# Tuning a minibinder against a hexapod nuclear receptor

A phenylalanine projects from one helix of the target, a nuclear receptor domain-containing protein from Hexapoda, and an 89-residue minibinder is modelled with two of its helices gathered around that ring. All structures and binding outcomes here come from computation, and none has been measured.

Target sequence: MDIPCKVCGDRSSGKHYGIYSCDGCSGFFKRSIHRNRVYTCKAQGELKGRCPIDKTHRNQCRACRLTKCFQSAMNKDGEY

Starting binder: SESEEDKLKRELLQLIDEAIREAKRDGLHRVVRSLKMLRRYLKRANNADSKRKRKMIAQAAMILAALKEQHREEIEEKKKKKKKKKKNQ

Predicted starting complex, target first:
Amino acid sequence: MDIPCKVCGDRSSGKHYGIYSCDGCSGFFKRSIHRNRVYTCKAQGELKGRCPIDKTHRNQCRACRLTKCFQSAMNKDGEY
Amino acid sequence: SESEEDKLKRELLQLIDEAIREAKRDGLHRVVRSLKMLRRYLKRANNADSKRKRKMIAQAAMILAALKEQHREEIEEKKKKKKKKKKNQ
């Protein structure tokens, strides 16, 4: 039974940071929070802040990927 | 004196706290969790220079806007489910 990653829809490897997520998105969230990474969405118009995040597009906008991690309720303190 | 970036950060933290109170009132526990994590992320900008701090503030504001939109969508979906259930009775 394959539960999709709440962030990108890829195959999840289990619960990470309180939600089902793939290793890619859980690692991305971990690095982003632990290293205080800052990303800027470079899309224009109505796409700004709304870039598609799926298995094939998740690396095209790291700002929107991080936004979706928050929307999916990834929670560093909730897991520890 | 307080820098412009520190003033903007403080004001954004206040907006996040207001959003948390609203989400709690509406019983949207996942939105509350998301907002609390955003608050912690923003507070961790202690040693950033002003250019990086501005970028962190802008990113946090964009995430807050997305979470507030999610809040409205979840409330709207609850209303639609109640209306559909009543129609099917």

The phenylalanine is target F70. It forms a hydrophobic patch with target F29, I33 and L66, flanked by loops at N36 to T40 and A73 to D77 that offer backbone groups for hydrogen bonding. Binder helix 2 presents positions 30 to 44 to this site, and helix 3 presents positions 52 to 70. Each mutant is made from the template, the best design so far.

Mutant 1. R33F/M37L alters two positions in helix 2. Binder R33 has no steady contact, while M37 lies against target F29, I33, F70 and N75. The mutant's affinity is estimated to be far lower than the template's. The new phenylalanine finds no partner and the leucine reaches only target F70, but these contacts alone do not explain so large a drop.

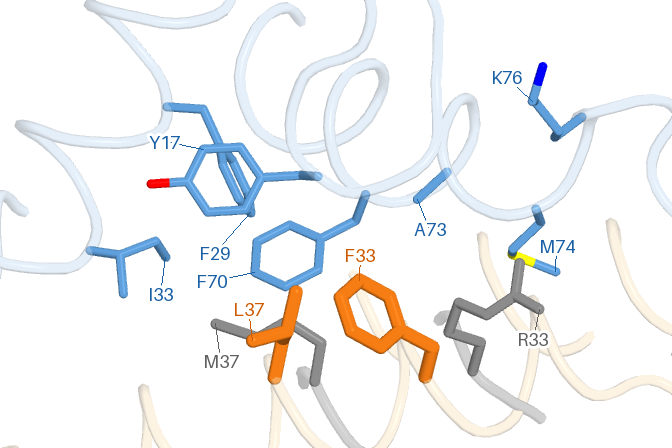
M37L and R33F near target F29, I33 and F70, with old side chains in gray, new ones in orange and target residues in blue. Only one of the repeated predictions is pictured each time, with dashes for its possible hydrogen bonds; the text counts only contacts that most of the models share.

Mutant 2. L38H/R44Q/R52M/K55E replaces a leucine on target F70, two arginines that hydrogen-bond to target I33, R35 and N36, and a lysine grazing target V38 and T40. With these mutations, predicted binding appears diminished. Histidine still meets target F70 and methionine rests on target V38, but the arginines' hydrogen bonds are gone. A polar ring on the hydrophobic patch is one possible cost among several.

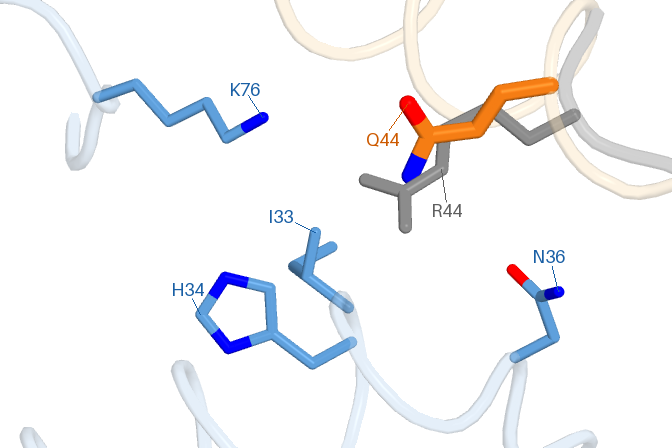
R44Q beside target I33, N36 and K76.

Mutant 3. L38D/L67S/E69W/Q70H changes the leucine on target F70, two residues lying on target Q71, and a glutamate salt-bridged to target R50. For binding, the combination is predicted to be highly detrimental. The binder can no longer be placed reliably, so its new contacts are unknown. Burying aspartate against an aromatic ring is generally costly and may contribute.

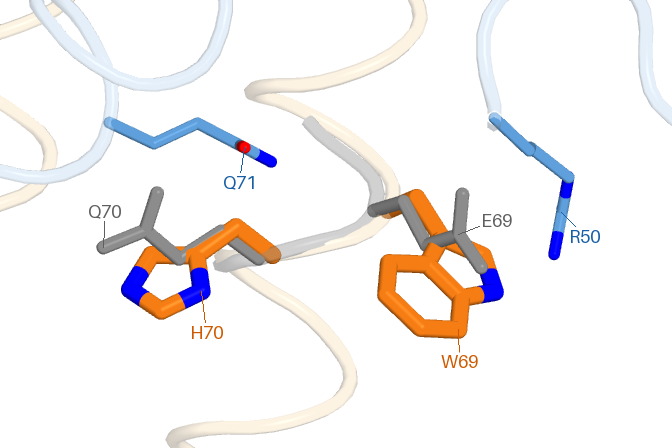
Q70H and E69W near target R50 and Q71, with the mutant laid onto the template's pose.

Mutant 4. M37T/R44D replaces the methionine on the hydrophobic patch and an arginine that hydrogen-bonds to target I33 and N36, close to target K76. This mutant is predicted to be a stronger binder, and it becomes the template. Threonine touches only target F70 and aspartate has no steady partner, so added contact cannot explain the gain. Relief of repulsion between binder R44 and target K76 may play a part, although neither mutation is tested alone.

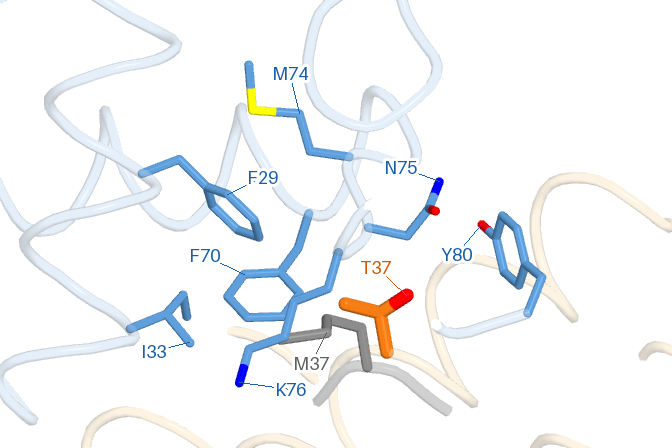
M37T among target F29, I33, F70 and N75.

Mutant 5. In R33H/R52L/Q59F/M62S, the old R52 and Q59 hydrogen-bond to the backbone of target N36 and Y39, while R33 and M62 brush target A73 and G49. If these mutations are applied, binding is expected to go down. Leucine meets target V38, phenylalanine spreads over target V38, Y39, A63 and L66, and binder R40 gains a salt bridge to target D77. The extra packing apparently fails to repay the lost bonds to the loop.

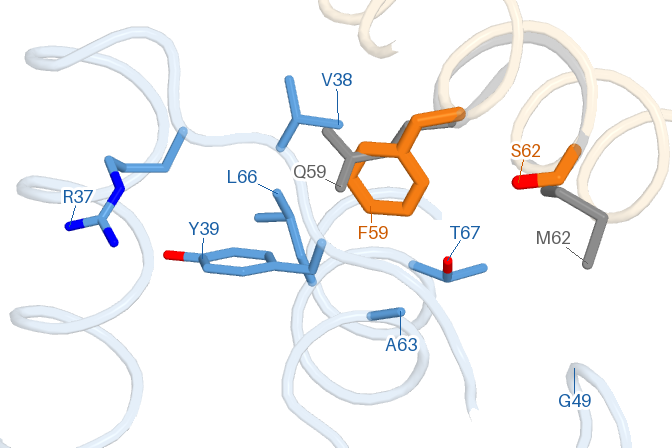
Q59F and M62S with target V38, Y39, G49, A63 and L66.

Mutant 6. S34D/Y41F/A45G/L67A alters a serine bonded to the backbone of target F70, a tyrosine on target I33 and F70, an alanine skimming target N36, and a leucine on target Q71. Applied to the template, the set strongly disfavors predicted binding. No dependable arrangement of the complex emerges. One suspect is aspartate, which cannot donate a hydrogen bond as serine does and would face backbone oxygens with a negative charge.

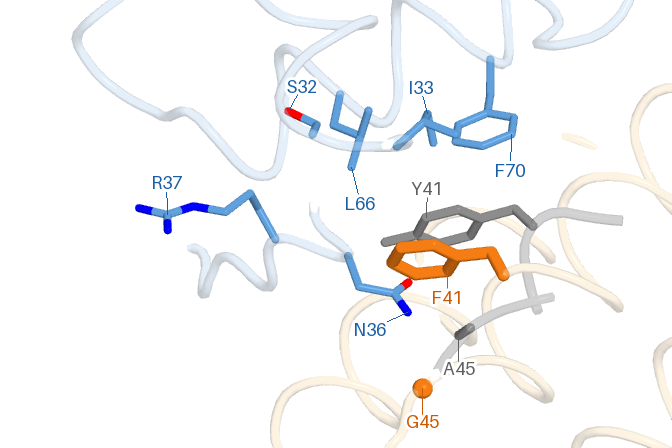
Y41F and A45G near target I33, N36 and F70.

Mutant 7. L38I/Q70Y exchanges the leucine on target F70 and a glutamine that now only grazes target Q71. Affinity is estimated to be far lower than the template's. Both new residues keep those contacts, but binder Y41 leaves target F70 and binder L67 leaves target Q71. Isoleucine branches close to the backbone and may unsettle neighboring packing, though the tyrosine could share responsibility.

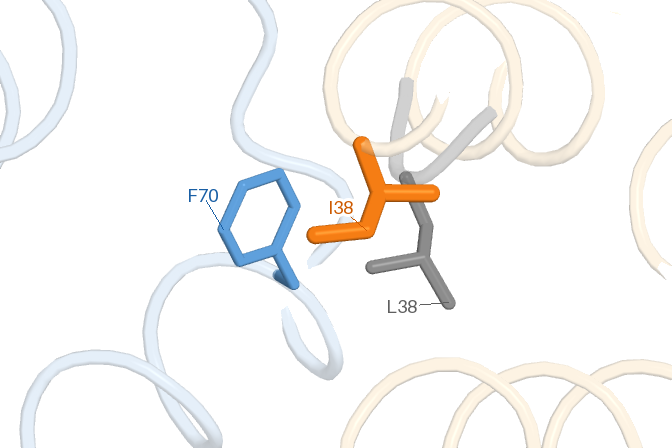
L38I beside target F70.

Mutant 8. M62Q/Q70R replaces two helix 3 residues in only glancing contact with target G49 and Q71. In their presence, modelled binding appears enhanced, and this mutant becomes the template. Glutamine hydrogen-bonds to target T67 and the backbone of G49, while arginine lies along target Q71 and bonds to its backbone. Binder S34 also switches from the backbone of target F70 to that of A73 and M74. Long hydrogen-bonding side chains seem to suit this polar rim, outweighing some packing lost at binder Y41 and L67.

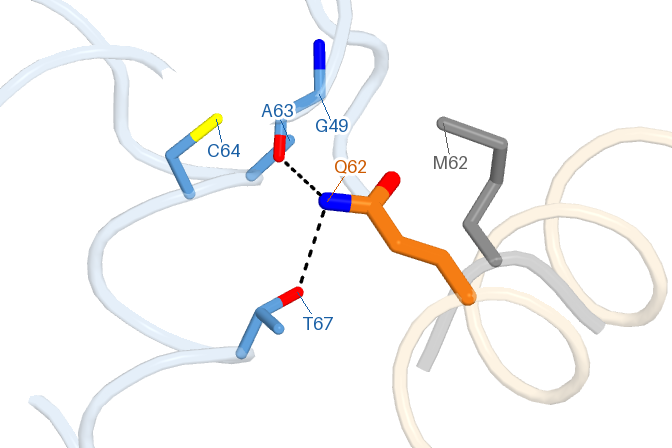
M62Q near target G49 and T67.

Mutant 9. R33K/Q59Y/L67R/R70Y changes residues resting on target N75, L66, F70 and Q71, respectively. Binder Q59 also bonds to the backbone of target Y39 and A63, and binder R70 to that of target Q71. For binding, the set is computed to be severely detrimental. The model cannot settle on a placement. Removing two backbone-binding side chains while bringing a charge to the hydrophobic patch is a plausible cause.

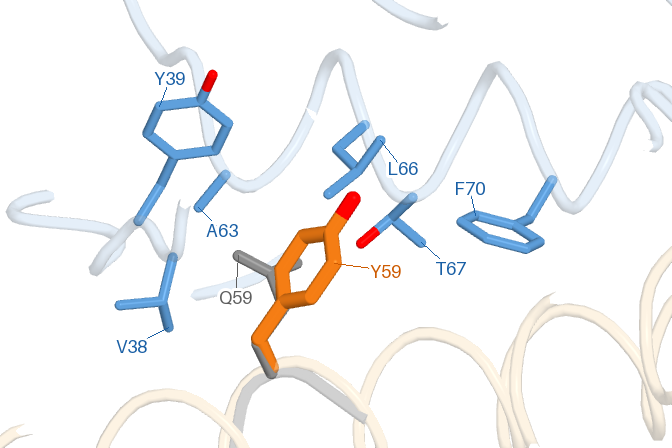
Q59Y near target Y39, A63 and L66, with the mutant superimposed on the template's pose.

Mutant 10. Q59Y/L67F puts aromatic rings in place of that same glutamine and the helix 3 leucine on target F70. This mutant is predicted to be a much weaker binder than the template. Phenylalanine stays on target F70, and tyrosine covers target V38, A63 and L66, keeping the bond to A63 but losing that to Y39. Binder Q62 also loses its bond to target G49. As in mutant 5, bulk at position 59 seems a poor substitute for bonding to the loop.

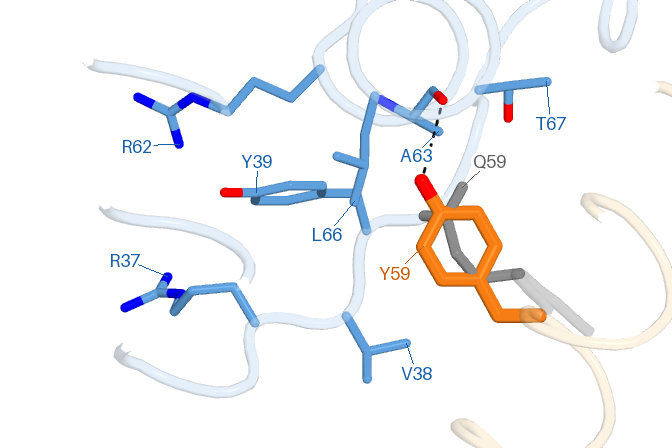
Q59Y among target V38, Y39, A63 and L66.

Mutant 11. R33A/S34P/T37L/L38V rebuilds the face of helix 2 that covers target F70 and N75, where serine and threonine bond to the backbone of target A73, M74 and K76. If it is applied, binding is expected to fall. Leucine packs broadly, reaching target F29 and Y80, but those hydrogen bonds vanish and valine scarcely reaches target F70. Proline may also distort the helix, which would fit binder Y41 slipping off target I33.

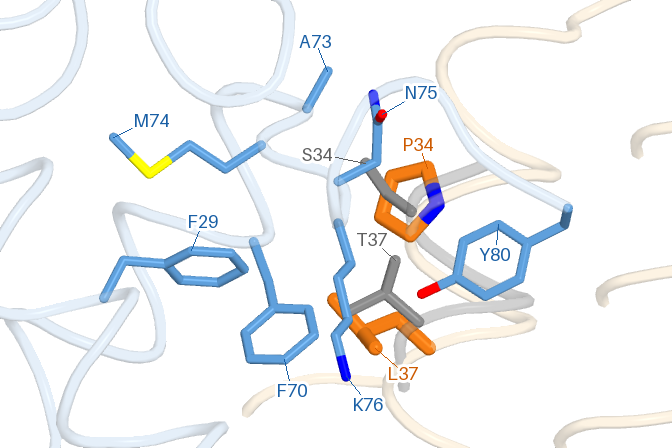
T37L and S34P with target F29, F70, A73 and K76.

Mutant 12. Y41F/A45S/A48K/K55Q alters a tyrosine that lies on target I33 and N36 and bonds to the backbone of target R37, two loop alanines without steady contacts, and a lysine on target V38. Applied to the template, the set favors predicted binding and is carried forward. Phenylalanine adds contact with target L66, and binder Q59 takes up bonding to target R37, although binder R52 and Q62 each lose a hydrogen bond. The other new residues touch the target lightly or not at all. The ring may fit the patch better without its hydroxyl, but the gain cannot be assigned to one mutation.

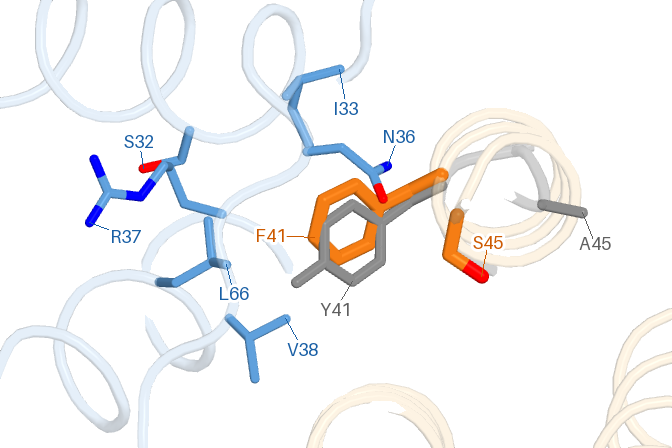
Y41F and A45S near target I33, N36, R37 and L66.

Mutant 13. L42A/A58E changes one residue in each interface helix, neither in steady contact with the target. Affinity is estimated to be far below the template's. Glutamate forms a salt bridge with target K48, but the binder shifts and its S34 loses hold of target A73. The leucine may have braced the binder's own fold, or the new charge pair may pull the helices out of position.

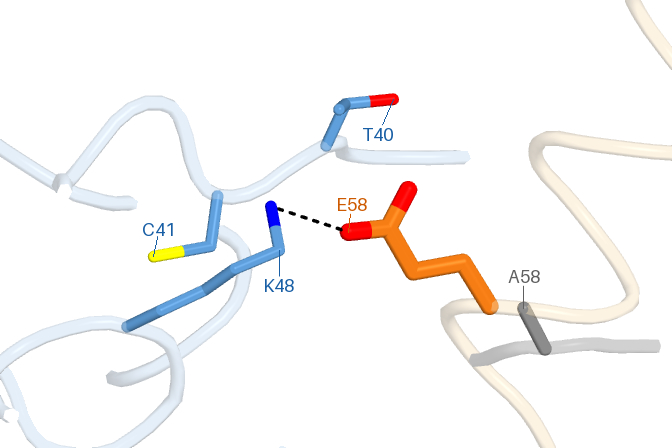
A58E near target T40, C41 and K48.

Mutant 14. S34A/R40D replaces the serine bonded to the backbone of target A73 and M74, and an arginine with no steady partner. With this pair present, computed binding appears essentially unaffected, and the template is retained. Alanine still sits on target A73, and aspartate forms a salt bridge with target K76. Either the serine's bonds are worth little or the salt bridge offsets their loss.

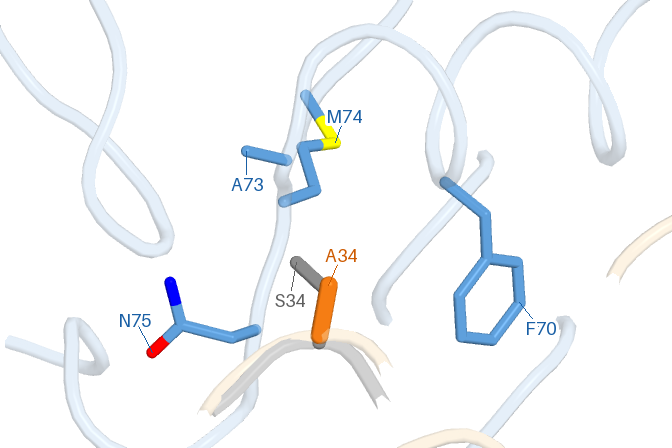
S34A beside target A73 and M74.

Mutant 15. M56A/Q59L changes a methionine lying on target N36 and V38 and the glutamine bonded to the backbone of target R37 and Y39. For binding, the pair is predicted to be highly detrimental. No trustworthy docking remains to inspect. Leucine is near glutamine in size but cannot make its hydrogen bonds, while alanine offers less packing surface, and this mutant alone cannot separate the two effects.

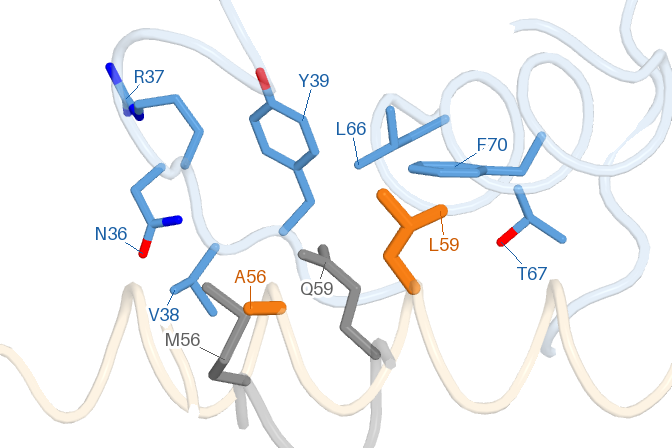
Q59L and M56A near target N36 to Y39, with the mutant laid onto the template's pose.

Mutant 16. S34A/M56A trims the serine bonded to target A73 and M74 and the methionine on target N36 and V38. In predicted binding, this mutant is little different from the template, which stays. The alanines keep contact with target A73 and V38, respectively. Both original side chains therefore seem dispensable, which points to Q59L as the main cause of the loss in mutant 15.

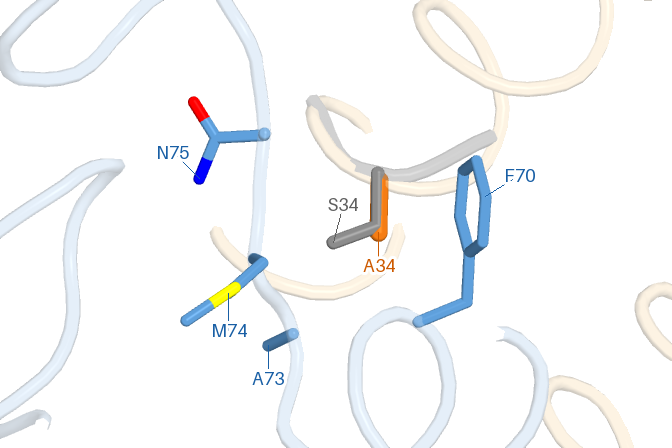
S34A with target F70, A73, M74 and N75.

Mutant 17. S34I/Q59I puts isoleucine in place of two residues that bond to the target backbone, one at A73 and M74, the other at R37 and Y39. If both are applied, binding is expected to drop sharply. The binder's position becomes uncertain. The loss of glutamine's hydrogen bonds is again a likely cause, although a branched side chain at position 34 may also crowd the target loop.

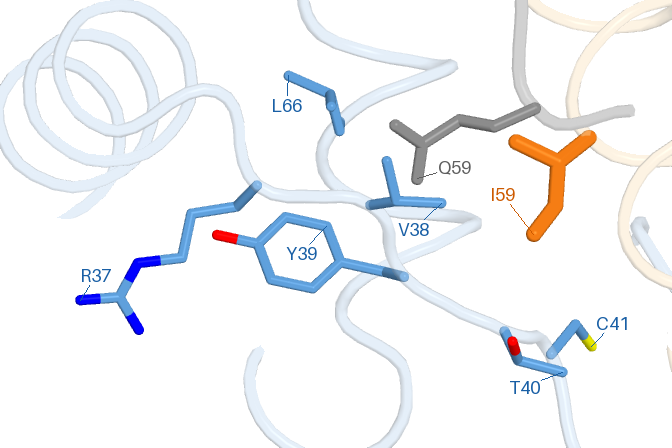
Q59I near target R37, V38 and Y39.

The best design overall is mutant 12, which carries M37T/Y41F/R44D/A45S/A48K/K55Q/M62Q/Q70R. It is predicted to bind far better than the starting binder, and its interface is modelled with confidence.

Final binder: SESEEDKLKRELLQLIDEAIREAKRDGLHRVVRSLKTLRRFLKDSNNKDSKRKRQMIAQAAQILAALKERHREEIEEKKKKKKKKKKNQ

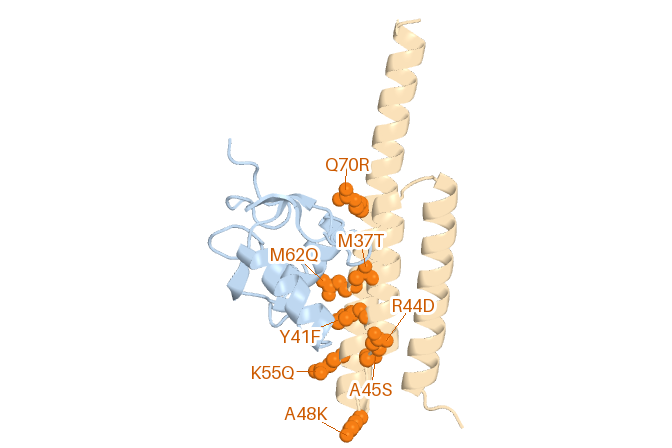
The final complex, with the target in pale blue, the binder in pale orange and side chains that differ from the start as orange spheres.

The predictions favor a closely fitted hydrophobic center surrounded by hydrogen bonds to the target backbone. Binder T37, L38, I63 and L67 enclose target F70, while binder F41 covers target I33 and L66. At the rim, the favored residues are glutamine at 59 for target R37 and Y39, glutamine at 62 for target G49, and arginine at 70 for target Q71. Glutamine 59 has the strongest support, since every mutant that replaces it is predicted to bind more weakly. Position 34 accepts a small residue, serine or alanine, and position 56 tolerates alanine.

Because the mutations come in groups, the cautions are inferences. The predictions argue against aromatic or aliphatic residues at binder position 59, polar or beta-branched replacements for L38, aspartate, proline or isoleucine at 34, and perhaps positive charge at 44, near target K76. They also favor leaving binder L42 and A58 as they are, even though neither steadily touches the target.